# Nanobody against TnpV from Adlercreutzia: substitutions at the CDR loops

A glutamate near the end of the target's last helix held the centre of this site: three residues of the starting nanobody met there. The target was the TnpV protein from Adlercreutzia, possibly one domain of it. The structures and the direction of every change in binding were computed; none was checked by measurement.

Target sequence: MIPSLTKGAKMNVEYRKEDEMMMPNLSPAQSQATDLGVFAARRLRFLKEEKPALYTDLLTSGKLDAHLAEIDKSASEMMEALVRRTAKAQGIDESLKREDPVRWAQSMGEIQATADGTVMREVVLT

Starting nanobody sequence: QVQLQESGGGLVQPGGSLRLSCAASGTISNSGAQGWYRQAPGKERELVASILRGGMILYAESVEGRFTISRDNVKNTLYLQMNSLKPEDTAMYYCRDAKHGSWGQGTQVTVSS

Predicted structure:
Amino acid sequence: MIPSLTKGAKMNVEYRKEDEMMMPNLSPAQSQATDLGVFAARRLRFLKEEKPALYTDLLTSGKLDAHLAEIDKSASEMMEALVRRTAKAQGIDESLKREDPVRWAQSMGEIQATADGTVMREVVLT
Amino acid sequence: QVQLQESGGGLVQPGGSLRLSCAASGTISNSGAQGWYRQAPGKERELVASILRGGMILYAESVEGRFTISRDNVKNTLYLQMNSLKPEDTAMYYCRDAKHGSWGQGTQVTVSS
Repeated sequence: MIPSLTKGAKMNVEYRKEDEMMMPNLSPAQSQATDLGVFAARRLRFLKEEKPALYTDLLTSGKLDAHLAEIDKSASEMMEALVRRTAKAQGIDESLKREDPVRWAQSMGEIQATADGTVMREVVLT
Repeated sequence: QVQLQESGGGLVQPGGSLRLSCAASGTISNSGAQGWYRQAPGKERELVASILRGGMILYAESVEGRFTISRDNVKNTLYLQMNSLKPEDTAMYYCRDAKHGSWGQGTQVTVSS
């Protein structure tokens, strides 16, 4: 399964609250992925690495969480629309799921992987 | 920095049509998707339609077949043709490209008998 389909959880900062922001440590990646949508987590990393001025502006103005939530929502909406359009164009539907569930799952996984790359380029890594 | 200005909203009866425009005040960014979003009272803002970098067009399921997004690169203008309007299309409509950080005022579309 492609891990980036959708996540609606409100974003927390990458580190644990309290000591972790002043004394950063790695919280379990599973917890952060669960609390952050997958696209929000990827956006945060991108901001820190490639857009540090924007990251600093968002962080110091208190708008970082809202920005990450908006990106995650926009990316997830695009992901859903893109997967739906692509699956329809390729004939990957509920009939195939019933008749050949293994092939259906493989095809959907490939569609989701390709769509994830597109969404990353169009929304997350801009 | 590019500024985007929405226009073309209004009050229309069910089954009617409207064409929204989004004019850019400067060079349009060529990084990422451009699109229309809407926010109805009490709801979160949602994607309506988008044109991706390679020209692929995406629609929300609720508007597919009724709305058409287009772009005029000479005029730096993004359009949304809205046909067969329904009361549930009532919302504030916003345009955006992927590099913009803040939302403008939008243009109101109200579909009511």

Residues are numbered sequentially along each chain, not by an antibody scheme. The glutamate is target Glu122. In the starting model, binder Ala33 (CDR1) made a backbone hydrogen bond to it, binder Leu52 (CDR2) packed against it, and binder Arg53 (CDR2) did both. Nearby, binder Leu52, Met56 and Leu58 covered a greasy strip of target Met78, Ala81 and Leu82, next to target Arg85. Framework residues held the other edge, where binder Glu44 formed a salt bridge with target Lys73.

Each design below was built on the best one so far, called the template. At first, the template was the starting nanobody.

## Leucine 52 to arginine with arginine 96 to aspartate

Leucine 52 to arginine with arginine 96 to aspartate: a much worse binder, by prediction. The template stayed as it was. Leu52 in CDR2 had packed on target Met78 and Glu122, while Arg96 in CDR3 had only grazed target Glu70. The double mutant gave no reliable placement on the target, so its new contacts could not be read. One likely factor was that aspartate put a negative charge near Glu70, where a positive one had been, but the two substitutions were not separated.

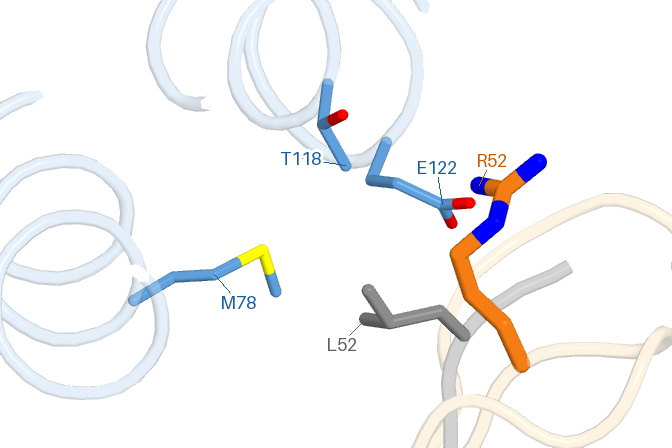
Leucine 52 to arginine, laid onto the earlier design's pose, near target Met78, Thr118 and Glu122; old side chain gray, new one orange, target residues blue. In every panel, a dashed line is a polar contact in that particular model; the text goes by what most predictions agree on, which may be fewer bonds.

## Serine 50 to arginine with leucine 58 to methionine

Per the model, binding after serine 50 to arginine with leucine 58 to methionine moved sharply downward relative to the template, which was kept. Ser50 in CDR2 had lightly touched target Met78. Leu58, also in CDR2, had packed on target Ala81 and Leu82. The model could not settle on a binding pose for this design. Methionine is still a greasy side chain, so the charge brought in beside Met78 was perhaps the more disruptive change, though nothing here isolated it.

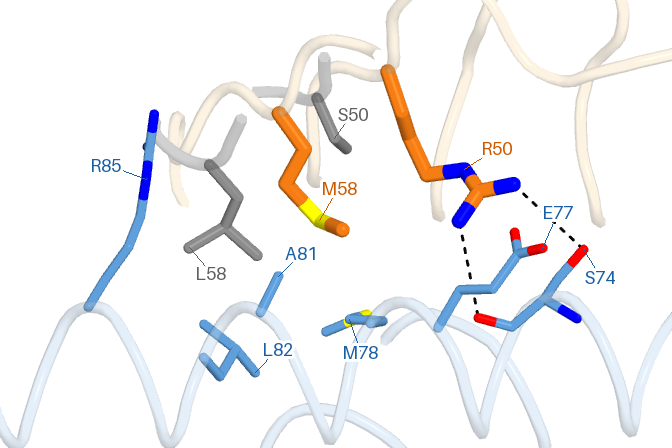
Serine 50 to arginine and leucine 58 to methionine, with target Ser74, Glu77, Met78, Ala81, Leu82 and Arg85.

## Glycine 32 to tyrosine

Grafting glycine 32 to tyrosine onto the template was predicted to loosen its grip on the target severely, and the template was retained. Gly32 sits in CDR1 and had made only slight contact with target Glu122. With tyrosine there, no dependable pose emerged. Glycine has no side chain, so a large ring may simply have needed room that the interface did not offer.

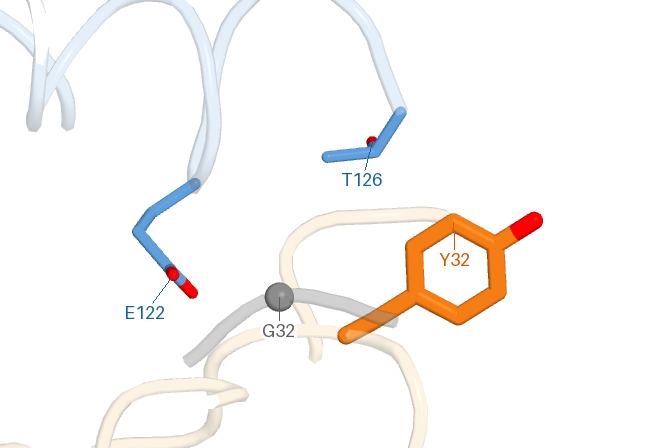
Glycine 32 to tyrosine, with target Glu122 and Thr126.

## Leucine 52 to tyrosine with methionine 56 to phenylalanine

Leucine 52 to tyrosine with methionine 56 to phenylalanine made predicted binding far weaker, so the template carried on unchanged. Leu52 had packed on target Met78 and Glu122, and Met56 on target Leu82 and Arg85. The model lost confidence in how this design would dock. Both CDR2 side chains became rigid aromatic rings, which may have fitted the surface less well than the flexible originals. Which ring mattered more stayed open.

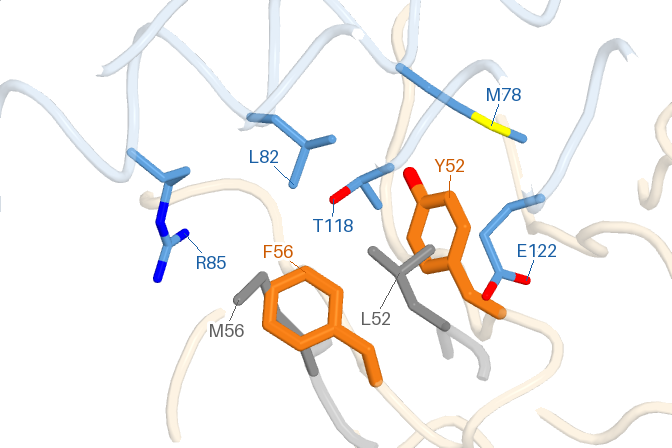
Leucine 52 to tyrosine and methionine 56 to phenylalanine, with target Met78, Leu82, Arg85, Thr118 and Glu122.

## Glycine 32 to aspartate

Change: glycine 32 to aspartate. Predicted effect on the binder's hold on the target: far looser. The template was not replaced. The slight touch between Gly32 and target Glu122 gave way to a design with no trustworthy placement. Aspartate is smaller than tyrosine, but it carries the same negative charge as Glu122, and repulsion probably added to the cost of any side chain here.

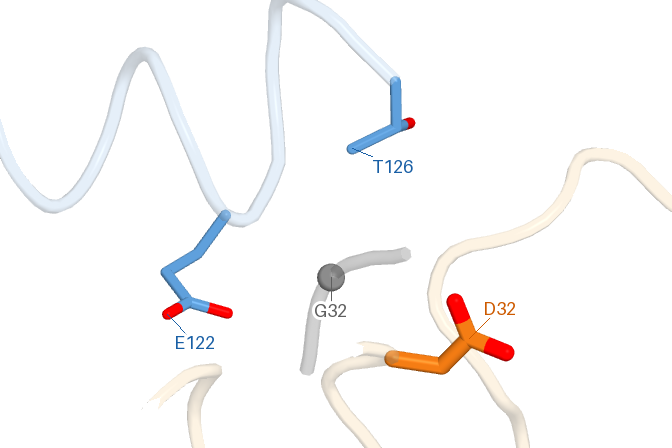
Glycine 32 to aspartate, laid onto the earlier design's pose, near target Glu122 and Thr126.

## Leucine 52 to tryptophan with isoleucine 57 to valine

Leucine 52 to tryptophan with isoleucine 57 to valine: a far worse binder, the model predicted, and the template stood. Leu52 had its packing on target Met78 and Glu122; Ile57, further along CDR2, only brushed target Arg85. No pose could be trusted for the pair. Isoleucine to valine is a small trim at a residue with little contact, so the bulk of tryptophan was the likelier problem, but that is an inference from size alone.

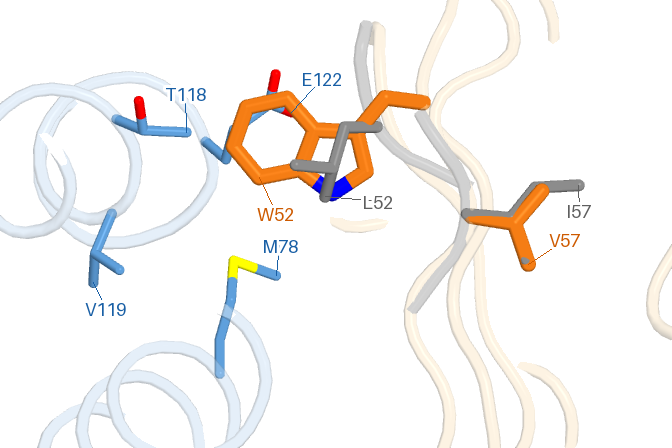
Leucine 52 to tryptophan and isoleucine 57 to valine, laid onto the earlier design's pose, with target Met78, Thr118, Val119 and Glu122.

## Glycine 32 to asparagine

Per the model, binding after glycine 32 to asparagine moved steeply downward relative to the template, which remained in place. Asparagine is close to aspartate in size but has no charge, and it too left the complex without a clear pose. Repulsion from target Glu122 therefore could not be the whole story at this CDR1 position. The presence of a side chain at all seemed a better common explanation.

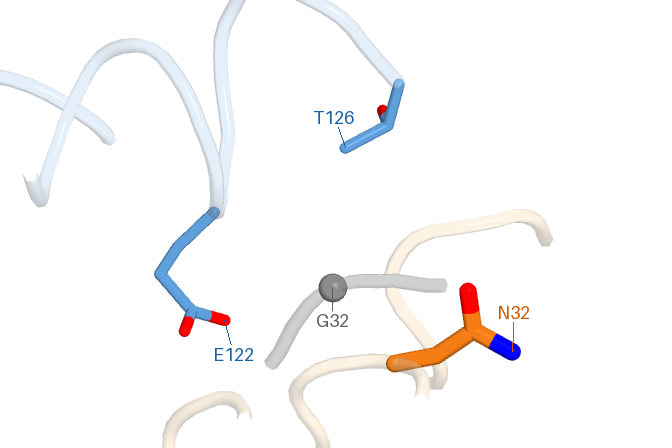
Glycine 32 to asparagine, laid onto the earlier design's pose, near target Glu122 and Thr126.

## Glycine 32 to phenylalanine

Grafting glycine 32 to phenylalanine onto the template was expected to loosen its grip on the target by a wide margin; the template was kept. Phenylalanine is tyrosine without the hydroxyl group, and the model again failed to place the binder with confidence. The light contact with target Glu122 gave an aromatic ring no evident partner, and bulk remained the simplest reading.

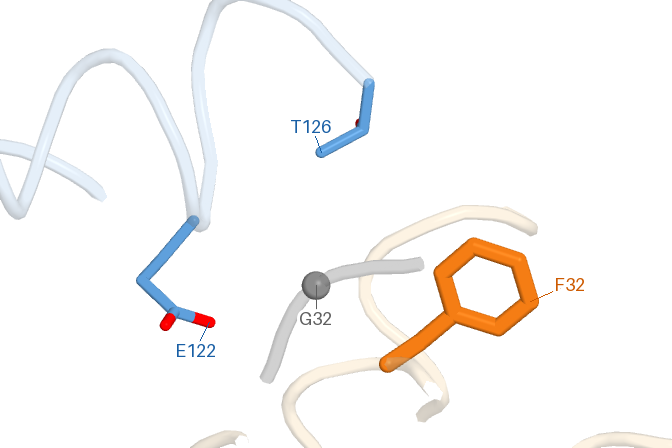
Glycine 32 to phenylalanine, laid onto the earlier design's pose, near target Glu122 and Thr126.

## Serine 50 to tyrosine

Serine 50 to tyrosine made predicted binding no different, and the template was not replaced. Here the model did place the binder, and the contact changed: Ser50 had scarcely met target Met78, whereas Tyr50 packed against it. An aromatic ring beside a methionine is reasonable chemistry, yet the added contact brought no predicted gain. The contacts do not show what offset it.

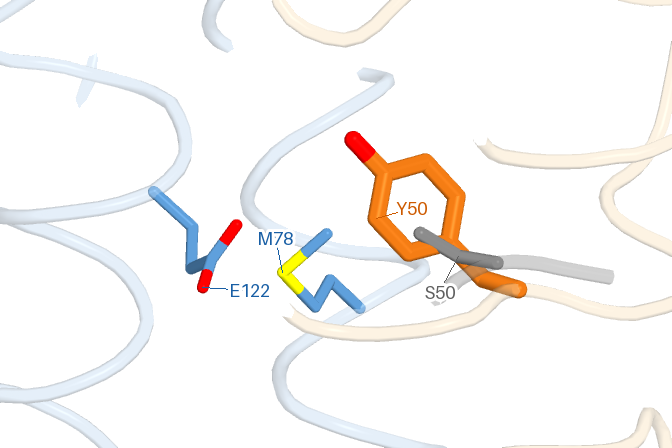
Serine 50 to tyrosine, with target Met78 and Glu122.

## Glycine 32 to glutamine with arginine 53 to lysine

Change: glycine 32 to glutamine with arginine 53 to lysine. Predicted effect on the binder's hold on the target: looser. The template was retained. Gln32 kept no lasting contact with the target. Lys53, in CDR2, still packed on target Glu122 and made a backbone hydrogen bond to it, and its side chain hydrogen-bonded to the backbone of target Arg121. Since lysine's contacts looked sound, the glutamine may have been the costlier half, but the two were not tested apart.

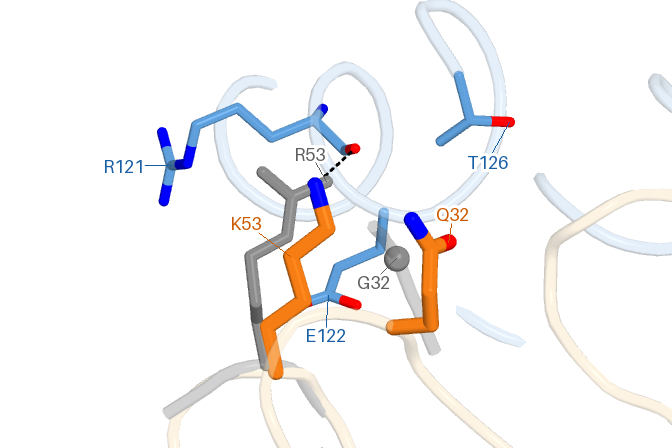
Glycine 32 to glutamine and arginine 53 to lysine, with target Arg121, Glu122 and Thr126.

## Leucine 58 to threonine

Leucine 58 to threonine: a far worse binder, according to the prediction, so the template stayed. Leu58 had packed on target Ala81 and Leu82, and the threonine version had no pose worth reading. This was a single substitution, so the result belongs to position 58. Threonine is shorter and more polar than leucine, and probably covered the greasy patch poorly.

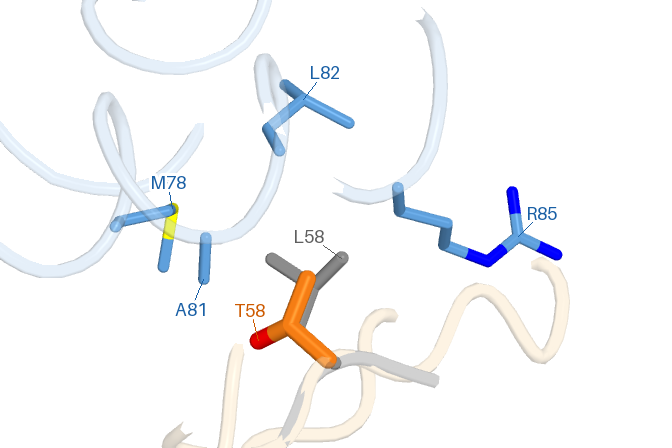
Leucine 58 to threonine, laid onto the earlier design's pose, near target Met78, Ala81, Leu82 and Arg85.

## Glycine 32 to tyrosine with leucine 52 to isoleucine

Per the model, binding after glycine 32 to tyrosine with leucine 52 to isoleucine moved far downward relative to the template, which went forward unaltered. The position of the binder on the target was again uncertain. Tyrosine 32 had brought a similar fall by itself, so this design said little about isoleucine 52, whose side chain is as greasy as leucine's but branched differently.

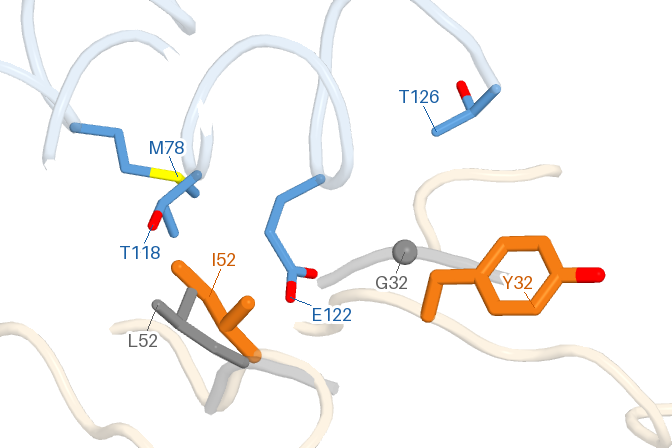
Glycine 32 to tyrosine and leucine 52 to isoleucine, laid onto the earlier design's pose, with target Met78, Thr118, Glu122 and Thr126.

## Glycine 32 to aspartate with arginine 96 to asparagine

Grafting glycine 32 to aspartate with arginine 96 to asparagine onto the template was predicted to loosen its grip on the target greatly, and the template held its place. Aspartate 32 had done as badly alone. Asparagine 96 also removed a positive charge near target Glu70, but with no firm pose its own share could not be judged.

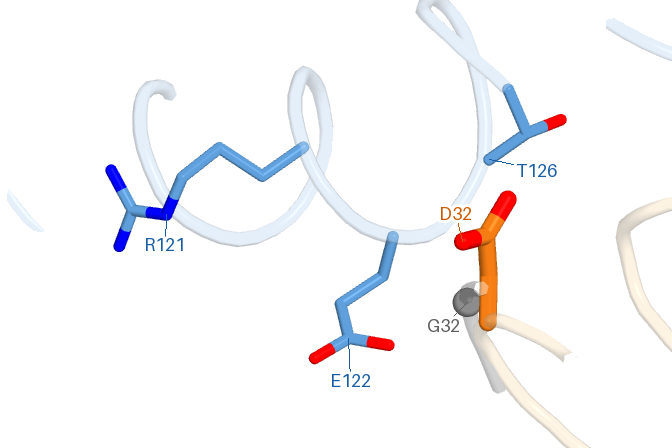
Glycine 32 to aspartate, laid onto the earlier design's pose, near target Arg121, Glu122 and Thr126.

## Isoleucine 57 to threonine

Isoleucine 57 to threonine made predicted binding much stronger, and this design became the new template. The residue itself explained little: Thr57, like Ile57, only skimmed target Arg85. The gains lay elsewhere in the binder. Leu58 now also packed on target Met78, Ala98 in CDR3 made a backbone hydrogen bond to target Thr126, and the side chain of His100 hydrogen-bonded to the backbone of target Val123. Threonine's polarity may suit an exposed spot in the loop, but how it led to those distant contacts is not evident.

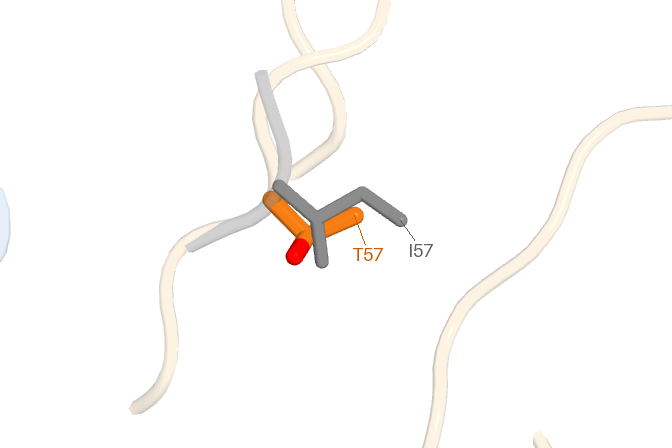
Isoleucine 57 to threonine in close-up, with no target residue near enough to be drawn.

## Arginine 53 to proline

Change: arginine 53 to proline. Predicted effect on the binder's hold on the target: much looser. The threonine 57 design remained the template. Arg53 had hydrogen-bonded through its side chain to the backbone of target Arg121 and through its own backbone to target Glu122. Pro53 kept only packing on Glu122. The backbone hydrogen bond from Ala33 to Glu122 also disappeared, as did Leu52's packing there. Proline has no polar side chain and a restricted backbone, which probably accounts for the bonds lost at position 53.

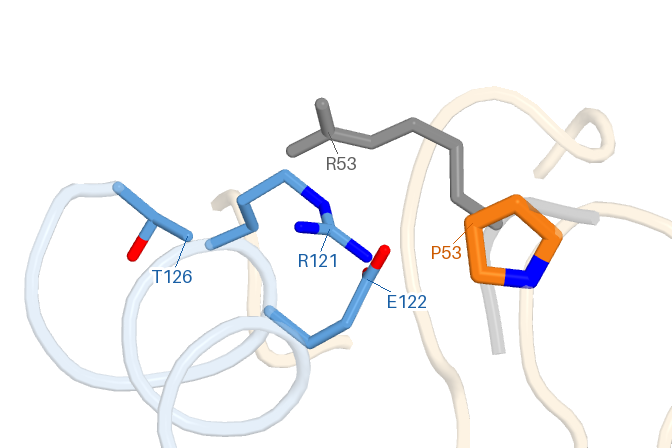
Arginine 53 to proline, with target Arg121, Glu122 and Thr126.

## Methionine 56 to leucine with alanine 98 to tyrosine

Methionine 56 to leucine with alanine 98 to tyrosine: a better binder, by prediction, and the new template. Leu56 packed on target Arg85 just as Met56 had. Tyr98 kept the backbone hydrogen bond to target Thr126 and added packing on target Met78 and Val123, while Arg96 gained a hydrogen bond to target Ser74. There were losses too: Glu44's salt bridge with target Lys73 became mere packing, and Ala33 exchanged its backbone hydrogen bond to Glu122 for packing. The larger aromatic surface at 98 is a plausible source of the gain, though leucine 56 came with it.

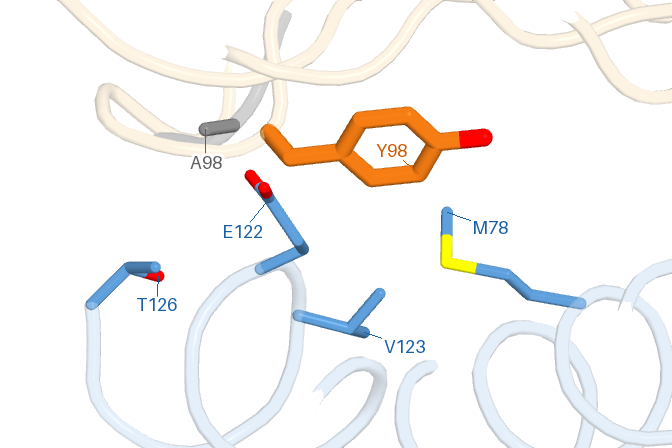
Alanine 98 to tyrosine, with target Met78, Glu122, Val123 and Thr126.

## The best design

The best design overall carried threonine 57, leucine 56 and tyrosine 98, and was predicted to bind far better than the starting nanobody.

Best design sequence: QVQLQESGGGLVQPGGSLRLSCAASGTISNSGAQGWYRQAPGKERELVASILRGGLTLYAESVEGRFTISRDNVKNTLYLQMNSLKPEDTAMYYCRDYKHGSWGQGTQVTVSS

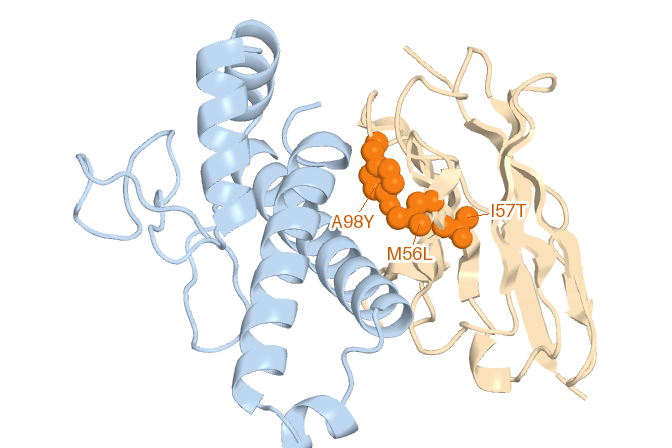
The whole complex, target pale blue and binder pale orange, with the side chains that differ from the start shown as orange spheres.

## What this target wants from a binder

The predictions favor a greasy CDR2 face over target Met78, Ala81 and Leu82. Leucine suits position 58, where threonine alone was costly. Leucine 52 is worth keeping, although its replacements always came with a second change. Position 56 takes methionine or leucine against target Arg85.

At position 53, a long, positively charged side chain suits target Glu122 and the backbone of Arg121; proline is to be avoided. Position 32 is best left as glycine: tyrosine, aspartate, asparagine and phenylalanine each failed there alone in the model. Threonine is favored at 57, for reasons the contacts leave unclear.

In CDR3, an aromatic residue at 98 appears useful against target Met78 and Val123, with the doubt that it arrived beside leucine 56. Arginine 96 can pair with target Glu70, so a negative charge there looks unwise. Along the framework edge, Arg45, Leu47 and Tyr59 hold target Lys73, Glu77 and Arg84 through backbone hydrogen bonds; they were never varied, and keeping them is the cautious choice.